Researcher: The target is the sulfur carrier subunit of molybdopterin synthase from Verrucomicrobiota. The site spans strands, neighbouring loops and a little helix, with hydrophobic residues alongside charged ones.

Target sequence: MTVKILFFSLLREIVGKEEVELQVNFEPCTVGSILNQVYIQWPSLKDWDSSILISLDLDYVNREVEVVDGQVIALMPPLQGG

Starting nanobody: QVQLVESGGGLVQVGGSLRLSCVVSGSNVRLLLIGWYRQAPGKRREMVADILFDGLPDYAGSVKGRFTISRDNAKKTSYLQMNNVKPEDTGVYYCRLTSRNSYWGQGTQVTVSS

This is the structural model for those sequences.
């Protein structure tokens, strides 16, 4: 399945992109498992793992939430200035 | 059939203010991220500001402290308040909705006169 990832604020600068689409082919497909794939492609994001805020479509979520095809994950740095 | 319509562009003097609006129309679209981009002649389109579904904003360094993005989800509208404008702010301002798909408006011209 395909999931869209949005990189917000300074995460955009770390990745060098505003958005990407990921092909994922594992089940169950959770936010956490998708983040692990993101960190494989952009290892520098892993330094932010404990601080990243995550939304799935229009809701903030934890890593245990299941994802279905065509949903959008947004990754945000913590709200406190770095 | 999602449509974005920008308005509020025009001529503004250096140091002045202007407010842009972007209205999103269409049913069954989730208003995840609304952004403003601009393009000056001969330059690439650049992000100016965007705002997430819950009101969390982000700004390009060149406009931080001068521009304010906001959104009214009930009206499906985003606003870009441009204060203390500079000649470098001249360009066509485009609204973008990023959701499952991405959509662009037709743009509104902003011209900063000295």
């Amino acid at each position: 399945m395909t999931v869209k990832i949005l990189f917000f604020s300074l995460l955009r600068e770390i990745v060098g992109k505003e958005e990407v689409e990921l092909q994922v082919n594992f089940e169950p497909c959770t936010v956490g498992s998708i983040l692990n794939q993101v960190y494989i492609q952009w290892p520098s994001l892993k330094d932010w793992d404990s601080s990243i805020l995550i939304s799935l479509d229009l809701d903030y979520v934890n890593r245990e939430v299941e994802v279905v095809d065509g949903q959008v994950i947004a990754l945000m740095p913590p709200l406190q200035g770095g | 059939q999602v449509q974005l319509v920008e308005s509020g562009g025009g001529l503004v003097q250096v140091g002045g203010s202007l407010r842009l609006s972007c209205v999103v129309s269409g049913s069954n679209v989730r208003l995840l991220l609304i952004g403003w981009y601009r393009q000056a002649p001969g330059k690439r389109r650049e992000m100016v500001a965007d705002i997430l579904f819950d009101g969390l904003p982000d700004y390009a360094g060149s406009v931080k402290g001068r521009f304010t993005i906001s959104r009214d989800n009930a009206k499906k509208t985003s606003y870009l308040q441009m204060n203390n404008v500079k000649p470098e702010d001249t360009g066509v301002y485009y609204c973008r909705l990023t959701s499952r798909n991405s959509y662009w408006g037709q743009g509104t011209q902003v011209t900063v006169s000295s």

Modeller: All structures and binding effects here are computed predictions, with no experimental measurements behind them. Numbering is sequential along each chain, not by an antibody scheme. Each candidate alters the template, meaning the best binder so far.

Researcher: Binder Leu52 touches target Met76, Asp58 meets Phe8 and Ser9, Arg96 pairs with Glu18 and Glu19, and Ser99 makes a backbone hydrogen bond to Lys4. Does combining leucine 52 to tryptophan, aspartate 58 to valine, arginine 96 to tyrosine and serine 99 to tryptophan strengthen binding?

Modeller: No, predicted binding gets far weaker, and no reliable complex emerges. Lost charges or added bulk could be responsible.

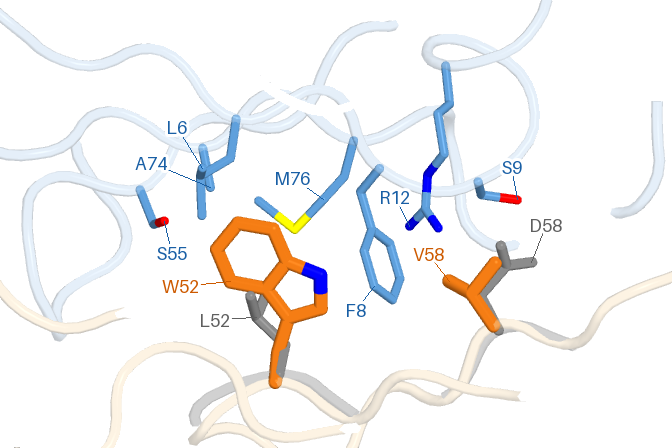
Leucine 52 to tryptophan and aspartate 58 to valine, overlaid on the template's pose near target Phe8, Ser9 and Met76, with old side chains gray, new ones orange and target residues blue. In every panel, a dashed line is a polar contact in that particular model; a bond that most other predictions lack is treated as absent in the text.

Researcher: Binder Leu56, in CDR2, rests against target Phe8 and Leu79. If we changed leucine 56 to arginine, would binding suffer?

Modeller: No, predicted binding would actually improve, and this becomes the template. Arginine keeps both contacts, reaches target Met76 and hydrogen-bonds to the Pro77 backbone. Its long stem probably replaces leucine's packing while its tip adds a polar anchor.

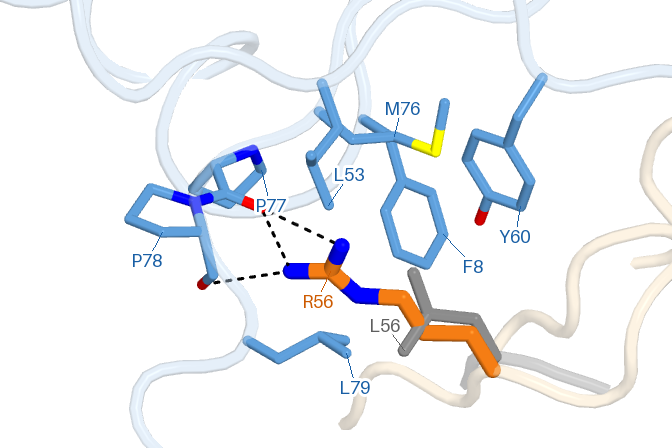
Leucine 56 to arginine, near target Phe8, Met76, Pro77 and Leu79.

Researcher: Binder Leu31, in CDR1, only grazes target Leu58. Would leucine 31 to valine be worth keeping?

Modeller: No, predicted binding declines sharply. Valine still grazes Leu58, while binder Arg100 loses contact with target Val72. That hardly explains so large a drop.

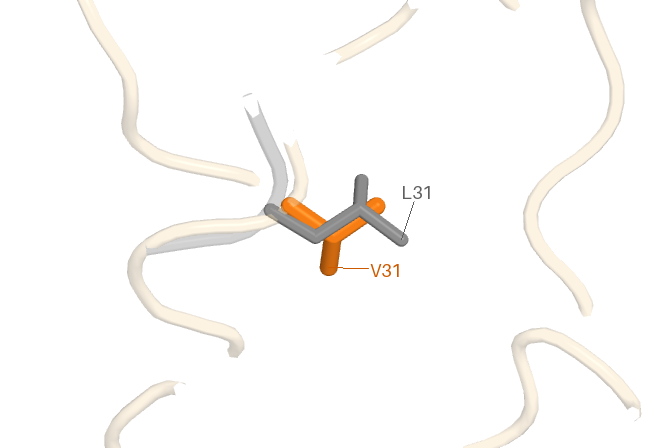
Leucine 31 to valine, with no target residue close enough to draw.

Researcher: Binder Phe53, in CDR2, lies against target Ser55, Leu58 and Tyr60. What would you expect from phenylalanine 53 to tryptophan?

Modeller: Expect roughly unchanged binding, so the template stays. Tryptophan keeps those contacts, adds target Asp59 and hydrogen-bonds to Ser55. Phenylalanine may already cover this patch adequately.

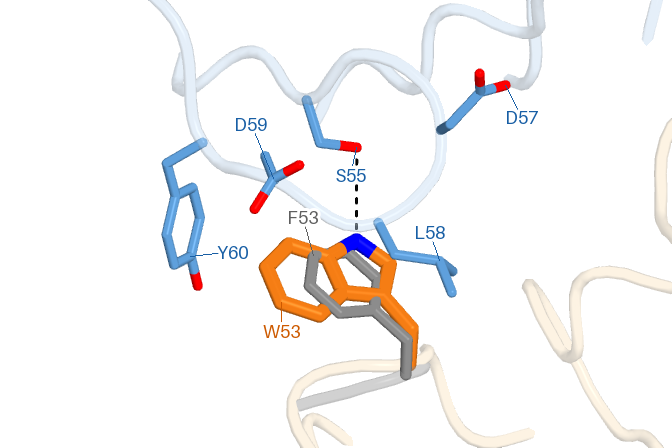
Phenylalanine 53 to tryptophan, near target Ser55, Leu58, Asp59 and Tyr60.

Researcher: On that same patch, what happens to affinity with phenylalanine 53 to methionine?

Modeller: Predicted affinity falls steeply, and the binder's placement becomes uncertain. A flexible chain probably cannot replace the broad, flat ring.

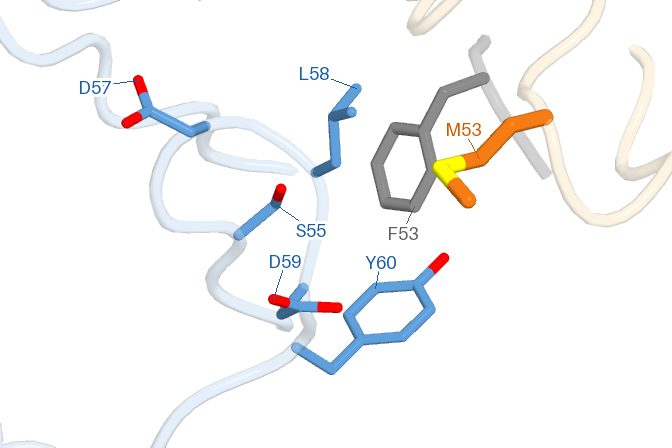
Phenylalanine 53 to methionine, near target Ser55, Leu58 and Tyr60.

Researcher: Binder Ser99, in CDR3, has that backbone bond to target Lys4. Does serine 99 to threonine strengthen the hold?

Modeller: No, modelled binding stays roughly where it was, and serine remains. The bond persists, presumably because it needs no particular side chain, though binder Arg30 loses contact with target Leu58.

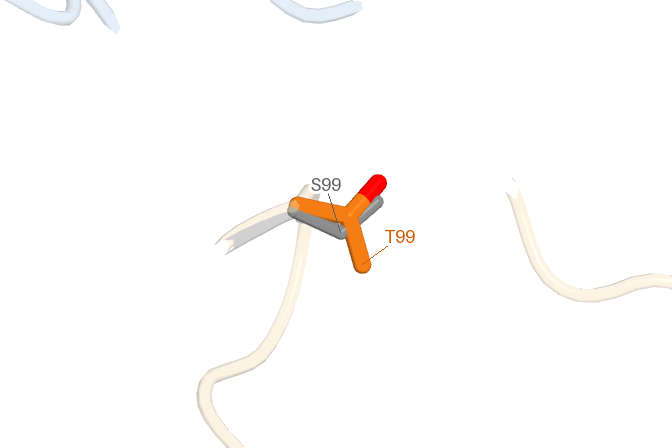
Serine 99 to threonine, with no target residue close enough to draw.

Researcher: Binder Leu32 touches target Leu6, Leu58 and Val72; Leu52 meets Phe8 and Met76; Phe53 covers its patch; and Pro57 brushes Phe8. With leucine 32 to arginine, leucine 52 to phenylalanine, phenylalanine 53 to tyrosine and proline 57 to alanine, would binding suffer?

Modeller: Yes, predicted binding would suffer badly, leaving no convincing arrangement. Putting arginine's charge among hydrophobic residues is one plausible cause, but no substitution is isolated.

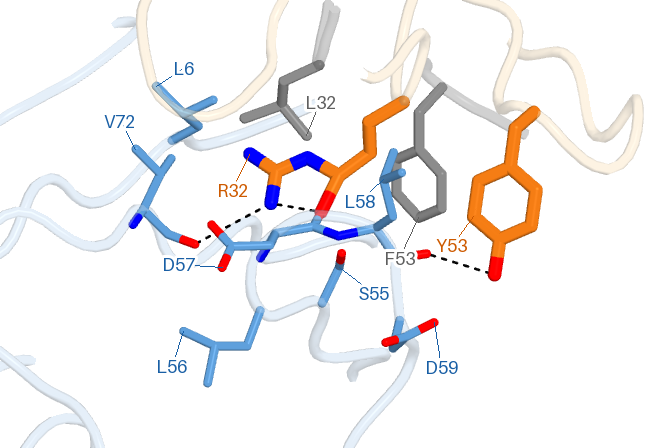
Leucine 32 to arginine and phenylalanine 53 to tyrosine, near target Leu6, Ser55, Leu58 and Val72.

Researcher: Binder Leu33 touches target Leu6 and Phe8, Asp54 bonds to Tyr60, Arg56 to Pro77, and Arg96 to Glu18 and Glu19. Would leucine 33, aspartate 54 and arginine 56 all to lysine, plus arginine 96 to asparagine, be worth keeping?

Modeller: No, computed binding declines greatly, with no dependable docking. Disturbed packing and lost salt bridges may both contribute.

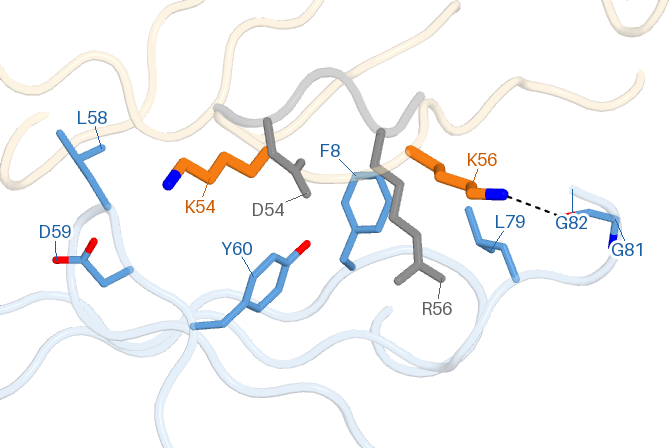
Arginine 56 to lysine and aspartate 54 to lysine, near target Phe8, Tyr60 and Leu79.

Researcher: Binder Thr98, in CDR3, leans on target Leu6. What would you expect from threonine 98 to asparagine?

Modeller: Expect stronger binding, probably; this becomes the template. Asparagine trades that packing for a hydrogen bond to target Lys4, although binder Arg100 loses a salt bridge with target Glu21. The amide seems to suit this charged edge.

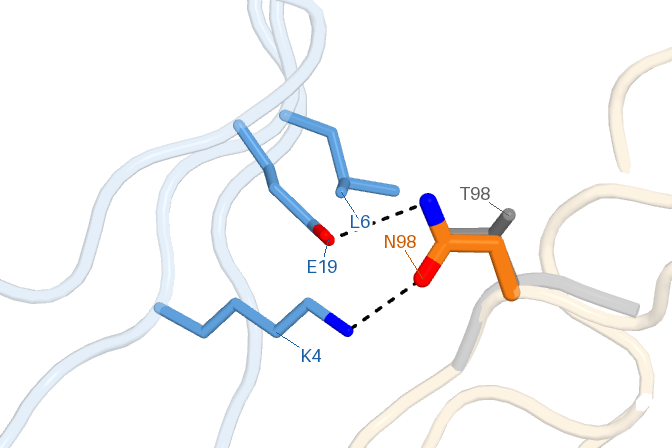
Threonine 98 to asparagine, near target Lys4, Leu6 and Glu19.

Researcher: Binder Phe53 still covers target Ser55, Leu58 and Tyr60. What happens to affinity with phenylalanine 53 to leucine?

Modeller: Predicted affinity falls sharply. Only the Leu58 contact survives. Together with methionine and tryptophan, this suggests the patch needs an aromatic face as well as hydrophobicity.

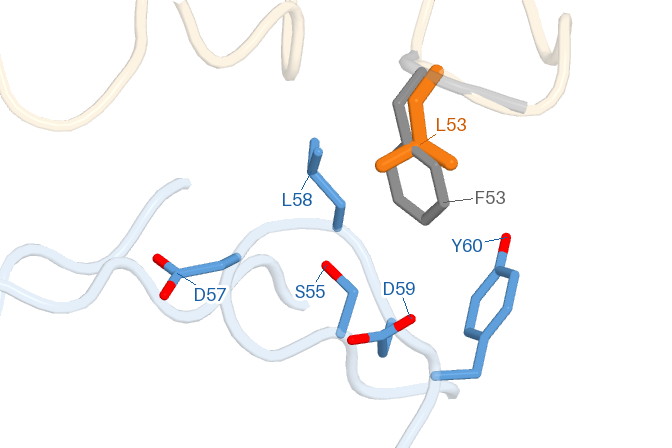
Phenylalanine 53 to leucine, near target Ser55, Leu58 and Tyr60.

Researcher: Back at the backbone bond to target Lys4, does serine 99 to aspartate strengthen binding?

Modeller: No, predicted binding stays about level, so the template stands. The bond remains, and binder Arg100 regains its salt bridge with target Glu21, apparently to little effect.

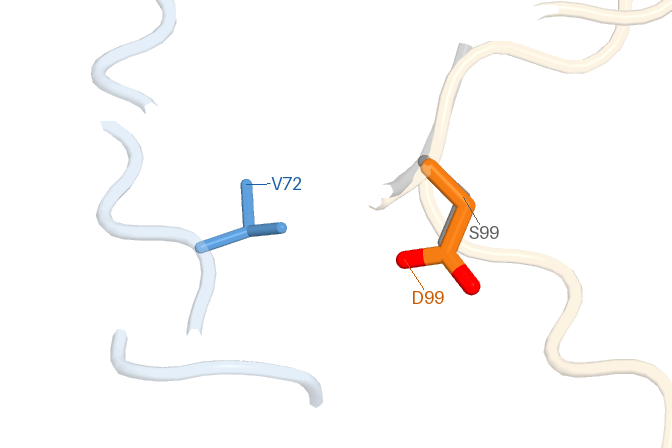
Serine 99 to aspartate, near target Val72.

Researcher: Binder Leu33, in CDR1, sits on target Leu6 and Phe8. If we changed leucine 33 to isoleucine, would binding suffer?

Modeller: Yes, modelled binding would suffer. Both contacts persist and binder Asn98 gains one with target Leu6, so contacts don't explain it. Branching nearer the backbone may fit less comfortably.

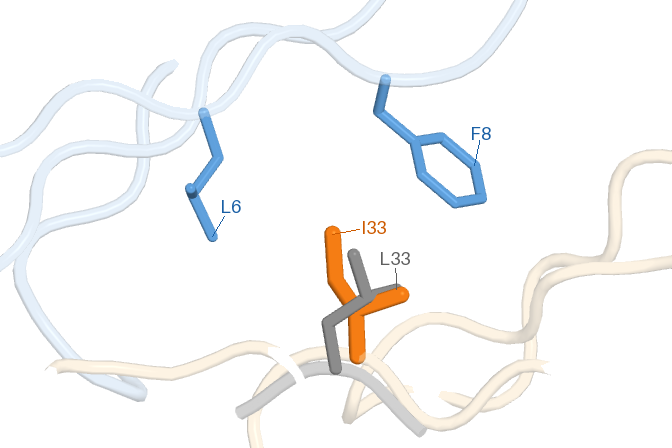
Leucine 33 to isoleucine, near target Leu6 and Phe8.

Researcher: Binder Asp58, in CDR2, touches target Phe8, hydrogen-bonds to Ser9 and pairs with Arg12. Would aspartate 58 to phenylalanine be worth keeping?

Modeller: No, predicted binding declines with it. The ring touches Phe8 and Ser9 but makes neither polar interaction, which likely accounts for the loss.

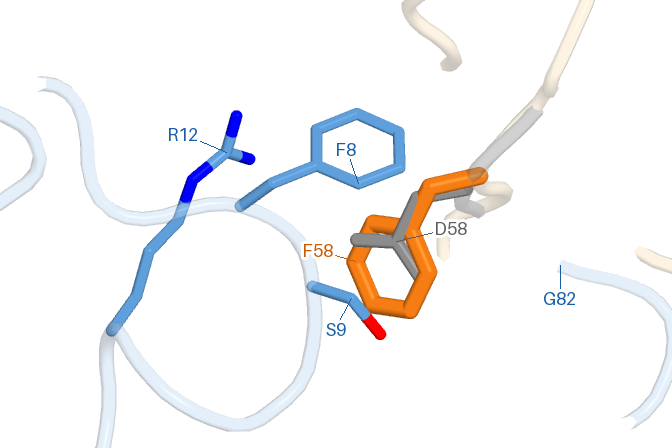
Aspartate 58 to phenylalanine, near target Phe8, Ser9 and Arg12.

Researcher: Binder Asp54 bonds to target Tyr60, Gly55 has no lasting partner, Ser99 bonds to Lys4, and Asn101 skims Lys4. What would you expect from aspartate 54 to serine, glycine 55 to aspartate, serine 99 to aspartate and asparagine 101 to phenylalanine?

Modeller: Expect stronger binding, probably; all four enter the template. Their own contacts are unchanged. Binder Leu32 swaps target Leu6 for Asp57, and binder Phe53 gains target Asp59, suggesting a subtle repositioning. No single substitution earns the credit, and aspartate 99 alone makes little difference.

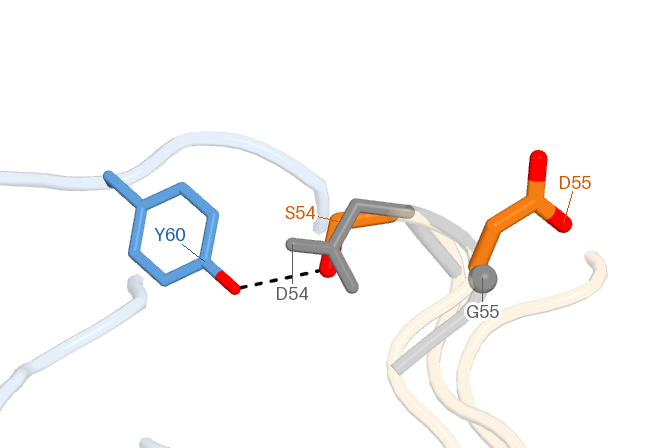
Aspartate 54 to serine and glycine 55 to aspartate, near target Tyr60.

Researcher: Binder Arg30 pairs with target Asp57, Leu52 touches Phe8 and Met76, Arg56 bonds to the Pro77 and Pro78 backbone, and Asn98 to Lys4 and Glu19. What happens to affinity with arginine 30 to serine, leucine 52 to phenylalanine, arginine 56 to leucine and asparagine 98 to tyrosine?

Modeller: Computed affinity falls heavily, and this candidate finds no trustworthy position. Removing several polar anchors together is a likely cause.

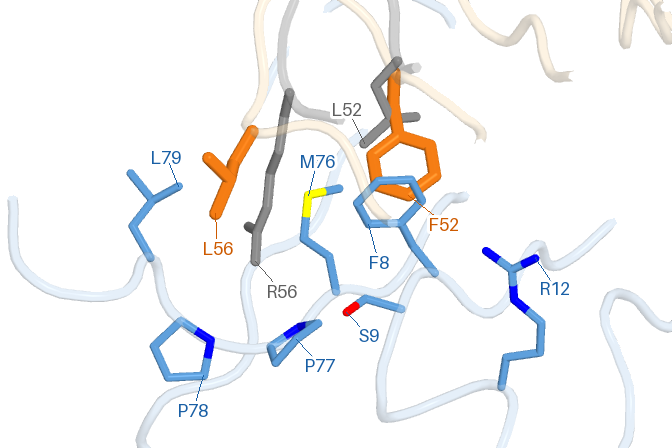
Arginine 56 to leucine and leucine 52 to phenylalanine, overlaid on the template's pose near target Phe8, Met76 and Pro77.

Researcher: Binder Asp50, in CDR2, touches target Phe8 and forms a salt bridge with Arg12. Does aspartate 50 to valine strengthen binding?

Modeller: No, predicted binding gets much weaker, with no well-defined complex. Valine cannot pair with Arg12, which suggests that salt bridge matters greatly.

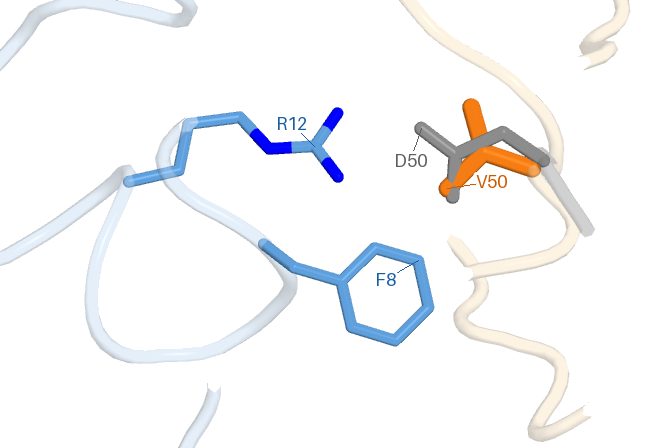
Aspartate 50 to valine, overlaid on the template's pose near target Phe8 and Arg12.

Researcher: Binder Leu52 and Arg56 share target Phe8 and Met76, while binder Asn98 and Asp99 hold target Lys4. With leucine 52 to histidine, arginine 56 to glycine, asparagine 98 to methionine and aspartate 99 to arginine, would binding suffer?

Modeller: Yes, predicted binding would suffer severely, and the candidate cannot be placed reliably. Lost packing, lost hydrogen bonds and positive charge near Lys4 could each contribute.

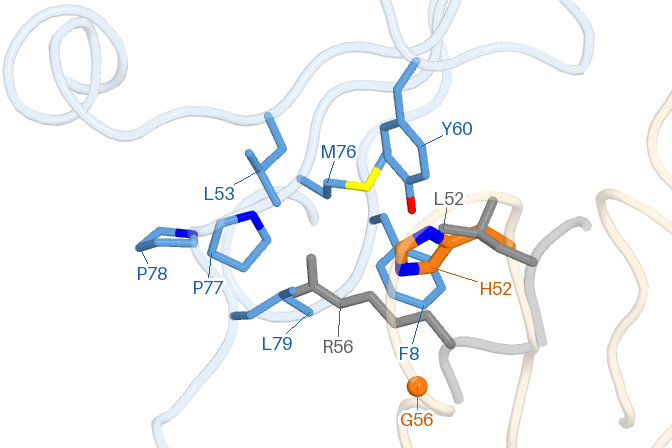
Arginine 56 to glycine and leucine 52 to histidine, overlaid on the template's pose near target Phe8, Met76 and Leu79.

Researcher: Which design comes out best overall?

Modeller: The current template, predicted to bind far better than the start, with a confidently modelled interface. It carries Ser54, Asp55, Arg56, Asn98, Asp99 and Phe101.

Final sequence: QVQLVESGGGLVQVGGSLRLSCVVSGSNVRLLLIGWYRQAPGKRREMVADILFSDRPDYAGSVKGRFTISRDNAKKTSYLQMNNVKPEDTGVYYCRLNDRFSYWGQGTQVTVSS

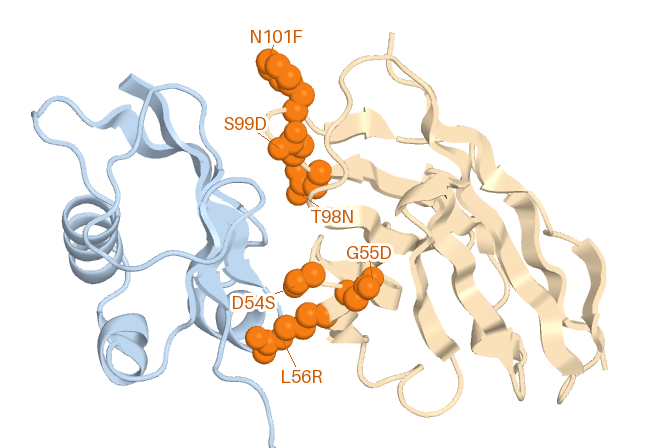
The final complex, target pale blue and binder pale orange, with side chains that differ from the start as orange spheres.

Researcher: What does this target want from a binder?

Modeller: The predictions favor hydrophobic packing bordered by matched polar groups. Binder leucines 32, 33 and 52 together cover target Leu6, Phe8, Leu58, Val72 and Met76. Position 53 wants an aromatic ring, phenylalanine or tryptophan. Arginine suits 56, combining packing with bonds to the target's backbone, and asparagine suits 98, beside target Lys4.

They also favor aspartates at 50 and 58, facing target Arg12. Binder Arg30 and Arg96 meet acidic partners, though neither is varied alone, and position 99 accepts serine, threonine or aspartate. Avoid aliphatic replacements at 53, hydrophobic replacements for the two aspartates facing Arg12, and even the conservative-looking valine at 31 or isoleucine at 33.